Client: How does the starting design, a nanobody, sit on its target, a NIPSNAP domain-containing protein from Actinomycetes?

The target sequence is: MIAELRFYTITPGHTQALLDQFTNTSLPLFAKHGIAAGGPWLRRLTKGEQLVYLLEFADEDDRQRRWTAFREDPEWREVVASGAGQVPHVAGSEIVELIR

The starting nanobody is: QVQLVESGGGLVQPGGSLRLSCAASGFTFSDSFMNWYRQVPGQGLEWVTSIDDRGKIKYADSVKGRFTVSRDNPKSTVSLQMNSLKPEDTGVYYCMALDLGYSMSYHWGQGTQVTVSS

Co-folded model of the target and the binder:
């Protein structure tokens, strides 16, 4: 079991936009590719917020296979391409890998 | 450890040129969408250009025809050639990677200052 605990630092003023994108686009795409997702949660900081979520994979081969398929998905690639020309909703990210 | 390090900024006169470079490490660079953003003091962050993992390029209208982005996957670098520079191009230039390979993660460099003044 490999888990990825993921933290997205939210661009100021973009919290609802990121939550909408995550809920309406990212979660369905995770489900489409068989990636078990937990969350999302909002983490409050002294200044700003983070979107926090958890992904789970059976092992390293499963993680690489699922992420490769996700990366190549035309639906996901169109989401990324449509964001060009805009200030991104995510100002930074951190991933904590957990192994069991 | 993911790192993005911009270089090549400096002071230049209007009409001059600069070439920015962004050196990447700690992720599969060839699987990334690379971006340049700039921040003008007292204003918001502005998108400048993107180059995807397949080499497809987009430019902001304000820089089209003057700026050229390129990537060198073997060297894990993205470059921004800036020609016909204007005072409006003054700002801190950041490269940003959307890492599509392993992790769907967003990484930013520390930025490099570009100053265009007479």
């Amino acid at each position: 079991m490999i888990a990825e605990l993921r933290f997205y630092t939210i661009t100021p003023g973009h919290t609802q936009a990121l939550l909408d994108q995550f809920t309406n686009t990212s979660l369905p795409l995770f489900a489409k590719h068989g990636i078990a997702a937990g969350g999302p949660w909002l983490r409050r900081l002294t200044k700003g917020e983070q979107l926090v979520y958890l992904l789970e994979f059976a092992d390293e081969d499963d993680r690489q296979r699922r992420w490769t398929a996700f990366r190549e998905d035309p639906e996901w690639r169109e989401v990324v391409a449509s964001g060009a020309g805009q200030v991104p909703h995510v100002a930074g990210s951190e991933i904590v890998e957990l192994i069991r | 450890q993911v790192q993005l390090v911009e270089s090549g900024g400096g002071l230049v006169q209007p009409g001059g040129s600069l070439r920015l470079s962004c050196a990447a490490s700690g992720f599969t660079f060839s699987d990334s969408f690379m971006n340049w953003y700039r921040q003008v003091p007292g204003q918001g962050l502005e998108w400048v250009t993107s180059i995807d993992d397949r080499g497809k390029i987009k430019y902001a209208d304000s820089v089209k025809g003057r700026f050229t982005v390129s990537r060198d996957n073997p060297k894990s670098t993205v470059s921004l050639q800036m020609n016909s520079l204007k005072p409006e191009d003054t700002g801190v230039y950041y490269c940003m990677a959307l890492d599509l390979g392993y992790s769907m993660s967003y990484h930013w460099g520390q930025g490099t200052q570009v100053t265009v003044s007479s």

Consultant: Its CDR3 lies against target strand residues R6, Y8 and S93 and helix residues W67, F70 and W76. CDR1 and CDR2 face the target's helical R71, R77 and V80, while framework residues meet the target loop around P88. Numbering is sequential along each chain, not an antibody scheme. Every structure and outcome here is computed from modeled complexes, not measured.

Client: What do F33Y and D53L do? In CDR1, F33 rests against target R77 and V80; in CDR2, D53 forms a salt bridge with that arginine.

Consultant: The design comes out far behind in the prediction, with no reliable pose to read contacts from. Leucine cannot pair with arginine's charge, a plausible cost, though the added hydroxyl at 33 may also matter.

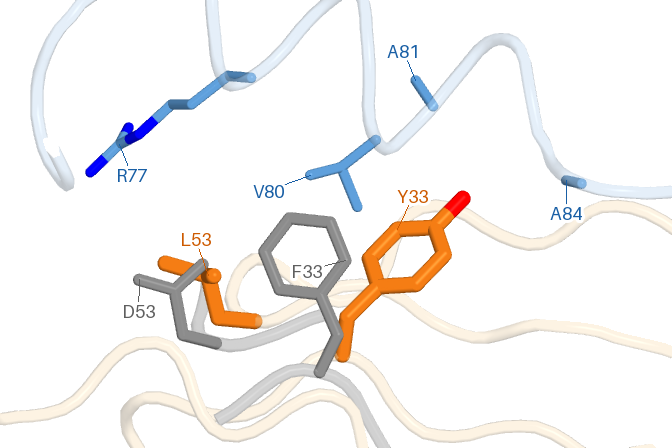
F33Y and D53L near target R77 and V80, with old side chains gray, new ones orange and target residues blue. In every panel, a dashed line is a polar contact in that particular model; the text goes by what most predictions agree on, which may be fewer bonds.

Client: And S103I with M104A, in CDR3? Both old residues hydrogen-bond through their backbones to target R6, and M104 also bonds to target Y8 and nestles against W67, F70 and W76.

Consultant: The prediction is about level, so the starting nanobody remains the working design. Alanine gives up the aromatic contacts, but both positions still make backbone bonds, which may matter more here than the side chains.

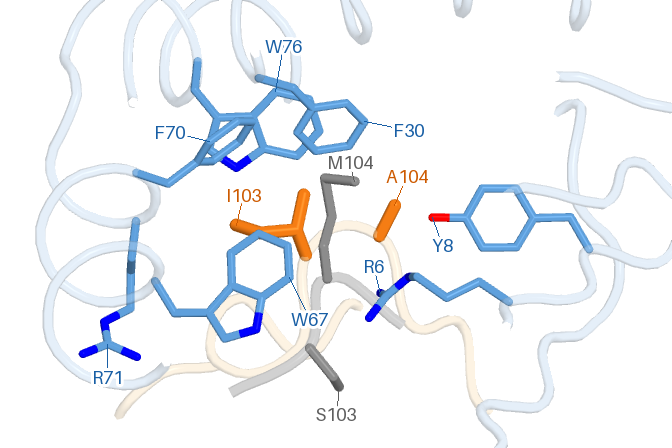
S103I and M104A near target R6, Y8, W67, F70 and W76.

Client: What about D53E, R54Y and Y102R? D53 pairs with target R77, R54 lies against R77 and pairs with target E72, and Y102 touches target Q64.

Consultant: Again the prediction hardly moves. E53 keeps its salt bridge, Y54 lies against R77 without the E72 pairing, and R102 pairs with target E60 but nears the positive R63. Gains and losses may cancel.

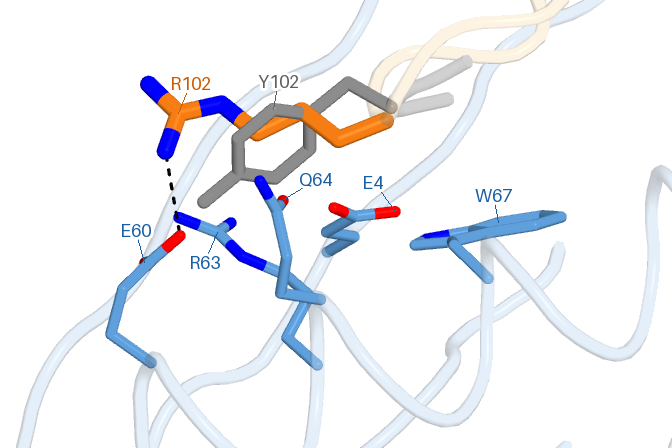
Y102R near target E60, R63, Q64 and W67.

Client: Suppose Y102R comes with F33W, replacing the tyrosine at target Q64 and the phenylalanine at target R77 and V80?

Consultant: This comes out ahead in the prediction and becomes the working design. W33 extends its contact to target A81, while R102 pairs with target E60 and leans on R63 and W67. The broader indole probably covers the helix better, although neither edit is tested alone.

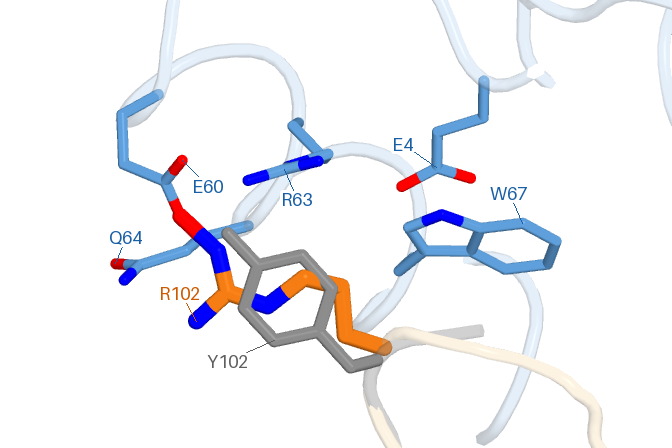
Y102R near target E4, E60, R63 and W67.

Client: From there, what of W33F and D53E? W33 spans target R77, V80 and A81, and D53 pairs with R77.

Consultant: The design falls behind in the prediction. E53 retains the salt bridge, but F33 reaches only V80, and binder R54 stops resting on R77. That fits a preference for the larger ring, though the longer acid may contribute.

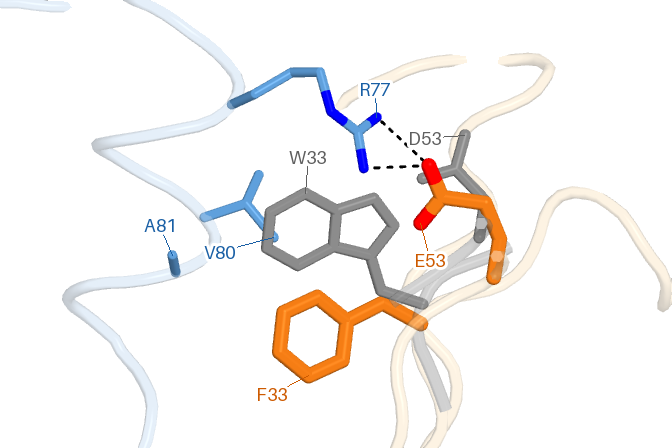
W33F and D53E near target R77, V80 and A81.

Client: How about K58F, L100T and M104G? K58 bonds to the backbone of target A81, L100 touches target R71, and M104 meets target Y8, W67, F70 and W76.

Consultant: These come out behind. F58 finds no lasting partner, T100 still touches R71, and G104 keeps only its backbone bond to Y8. Since alanine at 104 was tolerated earlier, the lost lysine bond or glycine's flexibility may matter more than the lost packing.

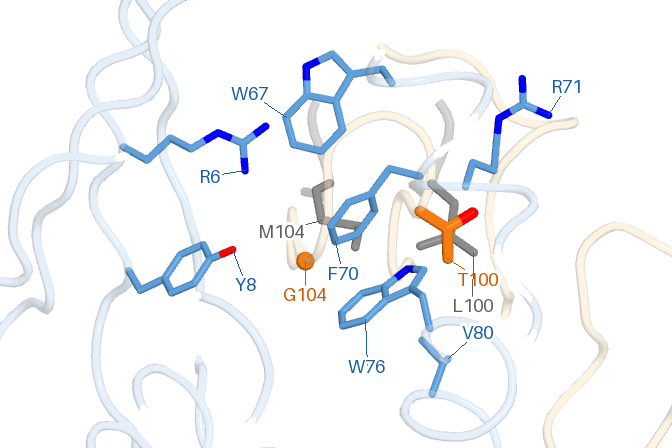
M104G and L100T near target Y8, W67, R71 and W76.

Client: What happens with S50I, S103K and S105R? S50 grazes target A84, S103 makes a backbone bond to target R6, and S105 brushes target S93 and I95.

Consultant: The prediction puts this behind. I50 meets A84 and K103 meets I95, but R105 has no stable partner, and the backbone bonds from binder 103, 104 and 106 disappear. Long, positive side chains near target R6 may push CDR3 off the strands.

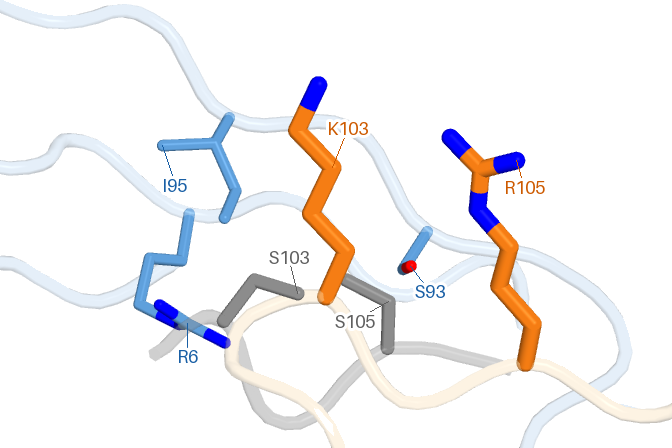
S103K and S105R near target R6, S93 and I95.

Client: And D53T with Y106G? D53 pairs with target R77, while Y106 lies against target Y8 and V90 and makes a backbone bond to target S93.

Consultant: It lands far behind, and the model settles on no dependable pose. Removing a charge pair and an aromatic contact together plausibly loosens separate parts of the interface.

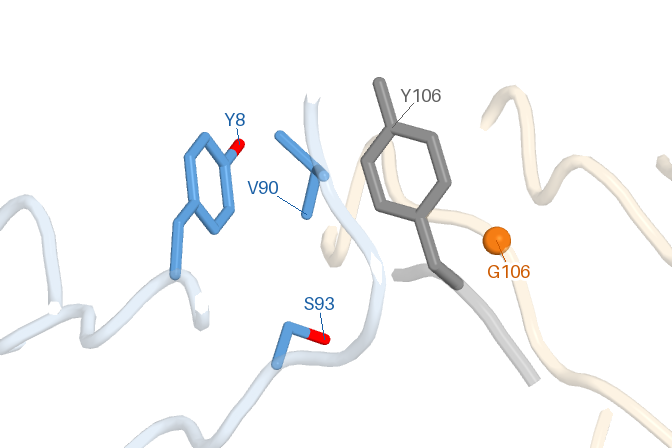
Y106G near target Y8, V90 and S93.

Client: What about S103T and S105A, where the serines bond to target R6 and skim target S93 and I95, respectively?

Consultant: The prediction is essentially unchanged, and the working design stays. T103 keeps the backbone bond and touches I95, while A105 makes only glancing contact. Small side chains seem to leave the loop's path intact.

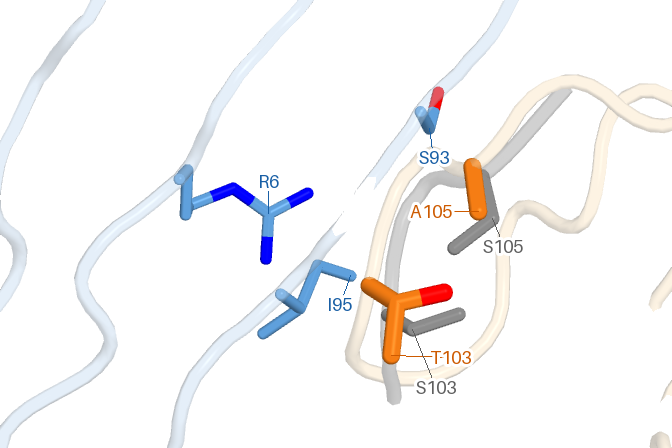
S103T and S105A near target R6, S93 and I95.

Client: How do R54N and Y106S fare? R54 meets target E72 and R77, and Y106 meets target Y8, V90 and S93.

Consultant: They come out behind in the prediction. N54 only skims R77, and S106 bonds to the backbone of V90 in place of the ring's packing. A small polar group probably cannot cover that hydrophobic patch, though the E72 pairing goes too.

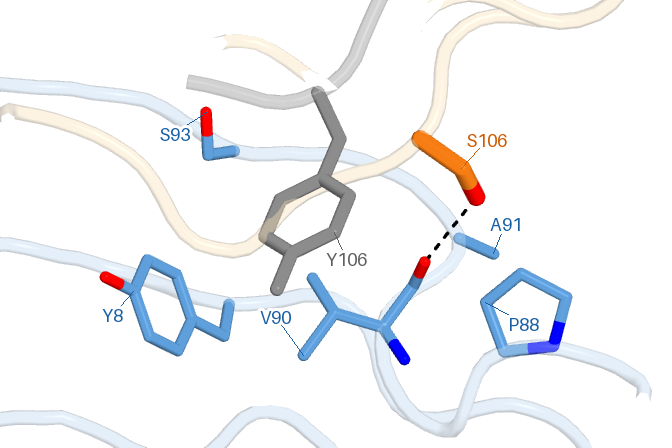
Y106S near target Y8, V90 and S93.

Client: What of D31E, D53N and R54K? Their present salt bridges are with target R71, R77 and E72, respectively.

Consultant: The prediction places this far behind. E31 and K54 merely brush the target arginines, and N53 makes just a hydrogen bond to R77. All those bridges vanish, suggesting that these pairings depend on reach and shape as well as charge.

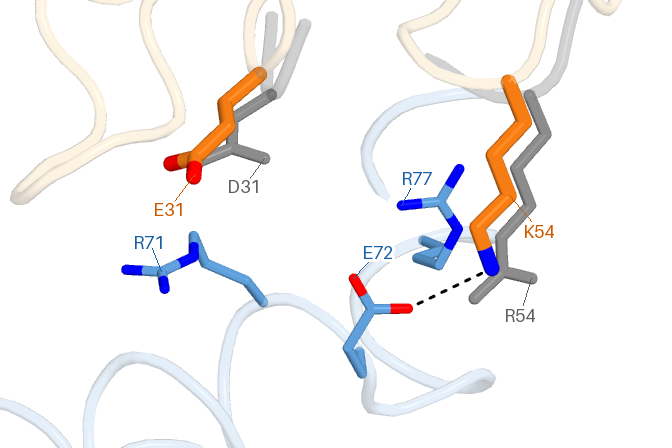
R54K and D31E near target R71, E72 and R77.

Client: And W33Y with R102I? W33 covers target R77, V80 and A81; R102 pairs with target E60 and leans on R63 and W67.

Consultant: This design trails in the prediction. Y33 reaches only V80, as phenylalanine did, and I102 touches target Q64 and keeps a backbone bond to W67 but has no salt bridge. Either loss could be responsible.

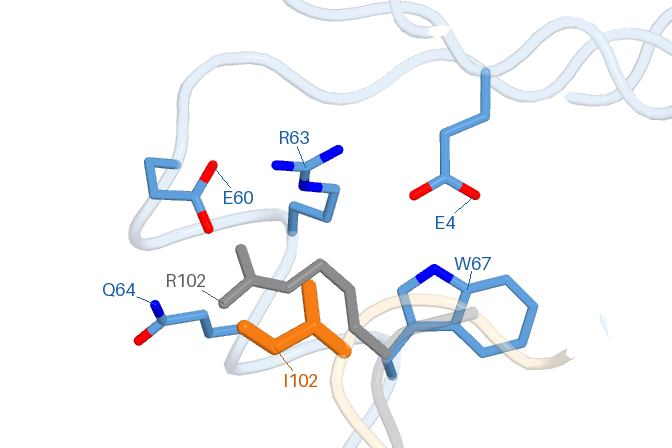
R102I near target E60, R63, Q64 and W67.

Client: What if K58R accompanies Y106S? K58 bonds to target A81, and Y106 sits against target Y8 and V90.

Consultant: That comes out behind too. R58 loses the bond and S106 scarcely reaches the target, although binder R102 gains a salt bridge with target E97. Positive charge alone apparently doesn't reproduce lysine's fit, and the missing ring is again a suspect.

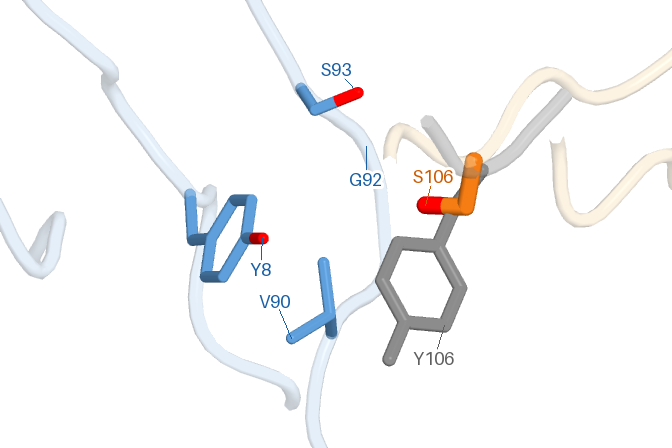
Y106S near target Y8, V90 and G92.

Client: How about K58H, L98T and G101V? K58 bonds to target A81, L98 touches target V80, and G101 grazes target W67 and R71.

Consultant: The result is far behind in the prediction. Neither H58 nor T98 holds a contact, and V101 gains nothing. Branched valine might also strain the loop, but the contacts can't apportion the drop.

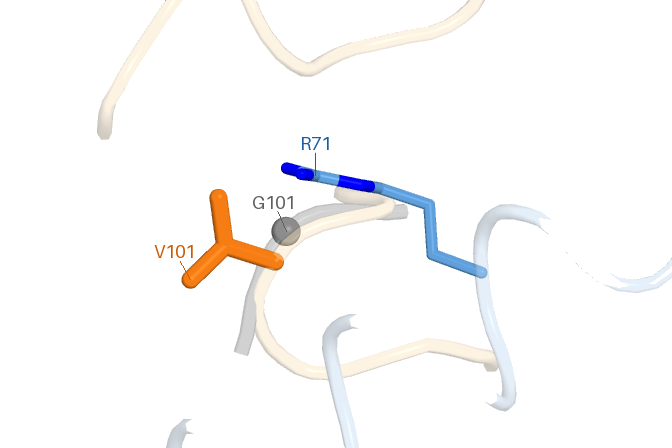
G101V near target R71.

Client: What do R102L and Y106N do? R102 meets target E60, R63 and W67, and Y106 meets target Y8, V90 and S93.

Consultant: They fall behind. L102 touches target Q64 and W67 and bonds through its backbone to target R6, while N106 bonds to the backbone of V90. These contacts apparently don't make up for the lost salt bridge and ring.

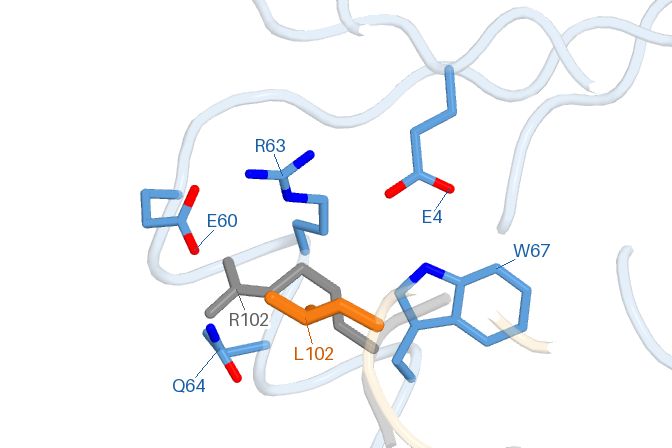
R102L near target E60, R63, Q64 and W67.

Client: And D52E, L100R and Y106W? D52 pairs with target R77, L100 touches target R71, and Y106 meets target Y8, V90 and S93.

Consultant: The prediction has this behind. E52 keeps its bridge and W106 its packing, but the backbone bonds to S93 and, from binder M104, to Y8 go. R100 pairs with target E72 yet sits near R71 and R77, so repulsion or a displaced CDR3 may be the cost.

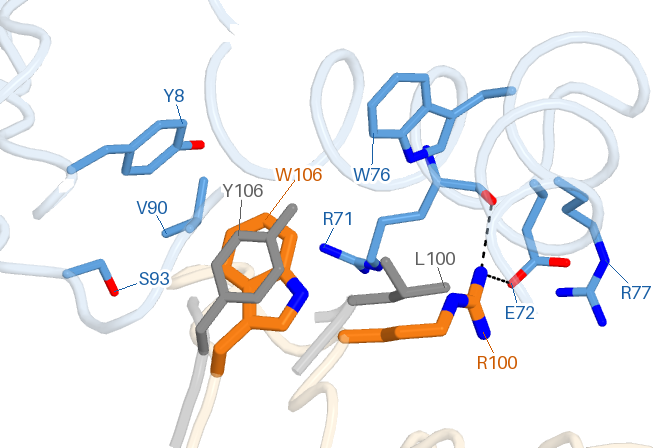
Y106W and L100R near target Y8, R71, E72, R77 and V90.

Client: What about L98V with Y106N? L98 rests on target V80, and Y106 on target Y8 and V90.

Consultant: This comes out behind. V98 still reaches V80, while N106 trades its packing for a bond to the V90 backbone, and binder K58 lets go of target A81. Losing the tyrosine looks the likelier cause.

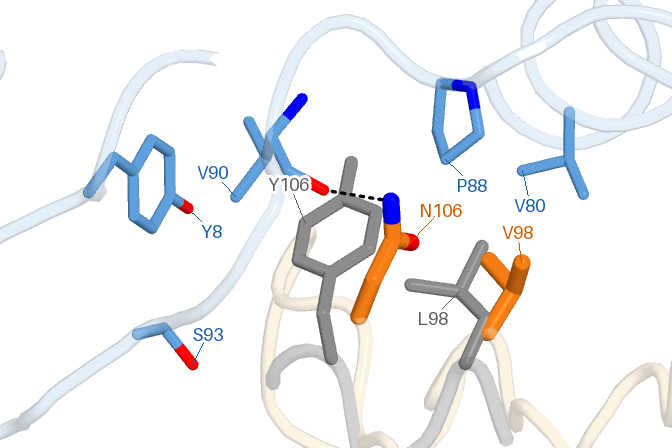
Y106N and L98V near target Y8, V80 and V90.

Client: How do G101S, R102S and S103Y fare? G101 brushes target W67 and R71, R102 meets target E60, R63 and W67, and S103 bonds to target R6.

Consultant: They come out far ahead in the prediction, making a new working design. S101 forms a backbone bond to R71, and S102 bonds to R6. Y103 settles among target Y8, F30, Y53, W67, F70 and W76, hydrogen-bonding to target S26. Filling that aromatic pocket could help, as could the loop's new hydrogen bonds.

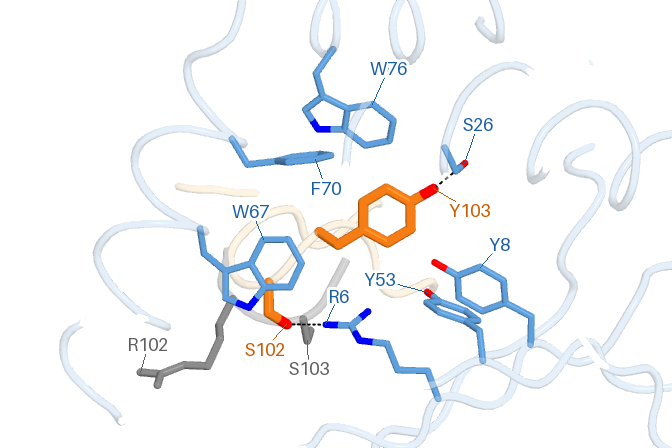
S103Y and R102S near target R6, Y8, S26 and W67, with the old binder laid onto the new pose.

Client: And S102R with Y103G, replacing the serine bonded to target R6 and the tyrosine in that pocket?

Consultant: This comes out ahead in the prediction and is carried forward. R102 pairs with target E4 and keeps the backbone bond to R6, G103 only skims the pocket, and binder M104 gains target V80. So the tyrosine isn't required. Glycine may let the loop seat differently, though the contacts don't fully explain the gain.

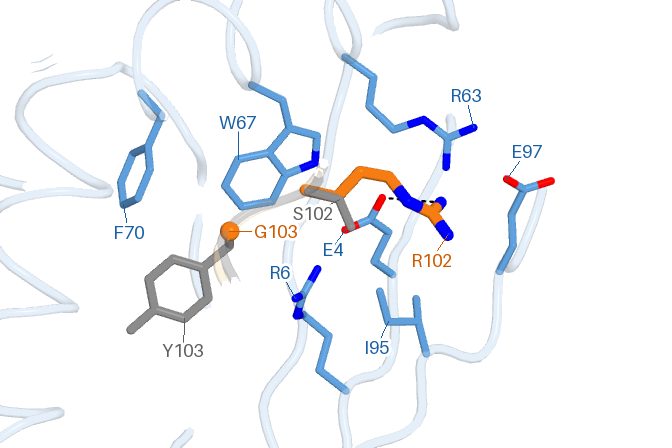
Y103G and S102R near target E4, R6, W67 and F70.

Client: Which design is best overall?

Consultant: That last one, which carries F33W, G101S, Y102R and S103G. It is far ahead of the start in the prediction, with a confidently modeled interface.

Its sequence is: QVQLVESGGGLVQPGGSLRLSCAASGFTFSDSWMNWYRQVPGQGLEWVTSIDDRGKIKYADSVKGRFTVSRDNPKSTVSLQMNSLKPEDTGVYYCMALDLSRGMSYHWGQGTQVTVSS

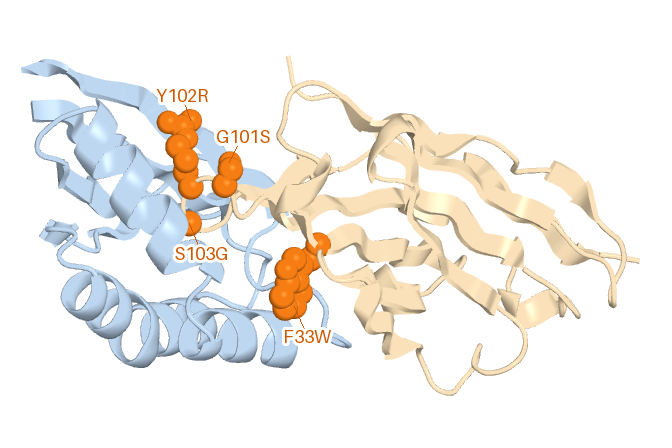
The final complex, with the target pale blue, the binder pale orange and side chains differing from the start as orange spheres.

Client: What does this target want from a binder?

Consultant: The predictions favor acids facing the target's helical arginines, with binder D31 at R71 and binder D52 and D53 at R77. They favor tryptophan at binder 33 over target R77, V80 and A81, lysine at 58 for the target A81 backbone, and tyrosine at 106 against target Y8 and V90. Framework Y37, W47 and W108 hold the target's loop and adjoining strand.

In CDR3, they favor backbone bonds from S101, R102, M104 and Y106 to target R71, R6, Y8 and S93, with R102 also reaching a target glutamate. Position 103 accommodates both glycine and tyrosine in the leading designs, which share S101.

Avoid neutralizing D53, replacing Y106 or K58, or putting long positive side chains at 100, 103 or 105. Every such design falls behind in the prediction, though always with other edits present, so these are patterns rather than isolated effects.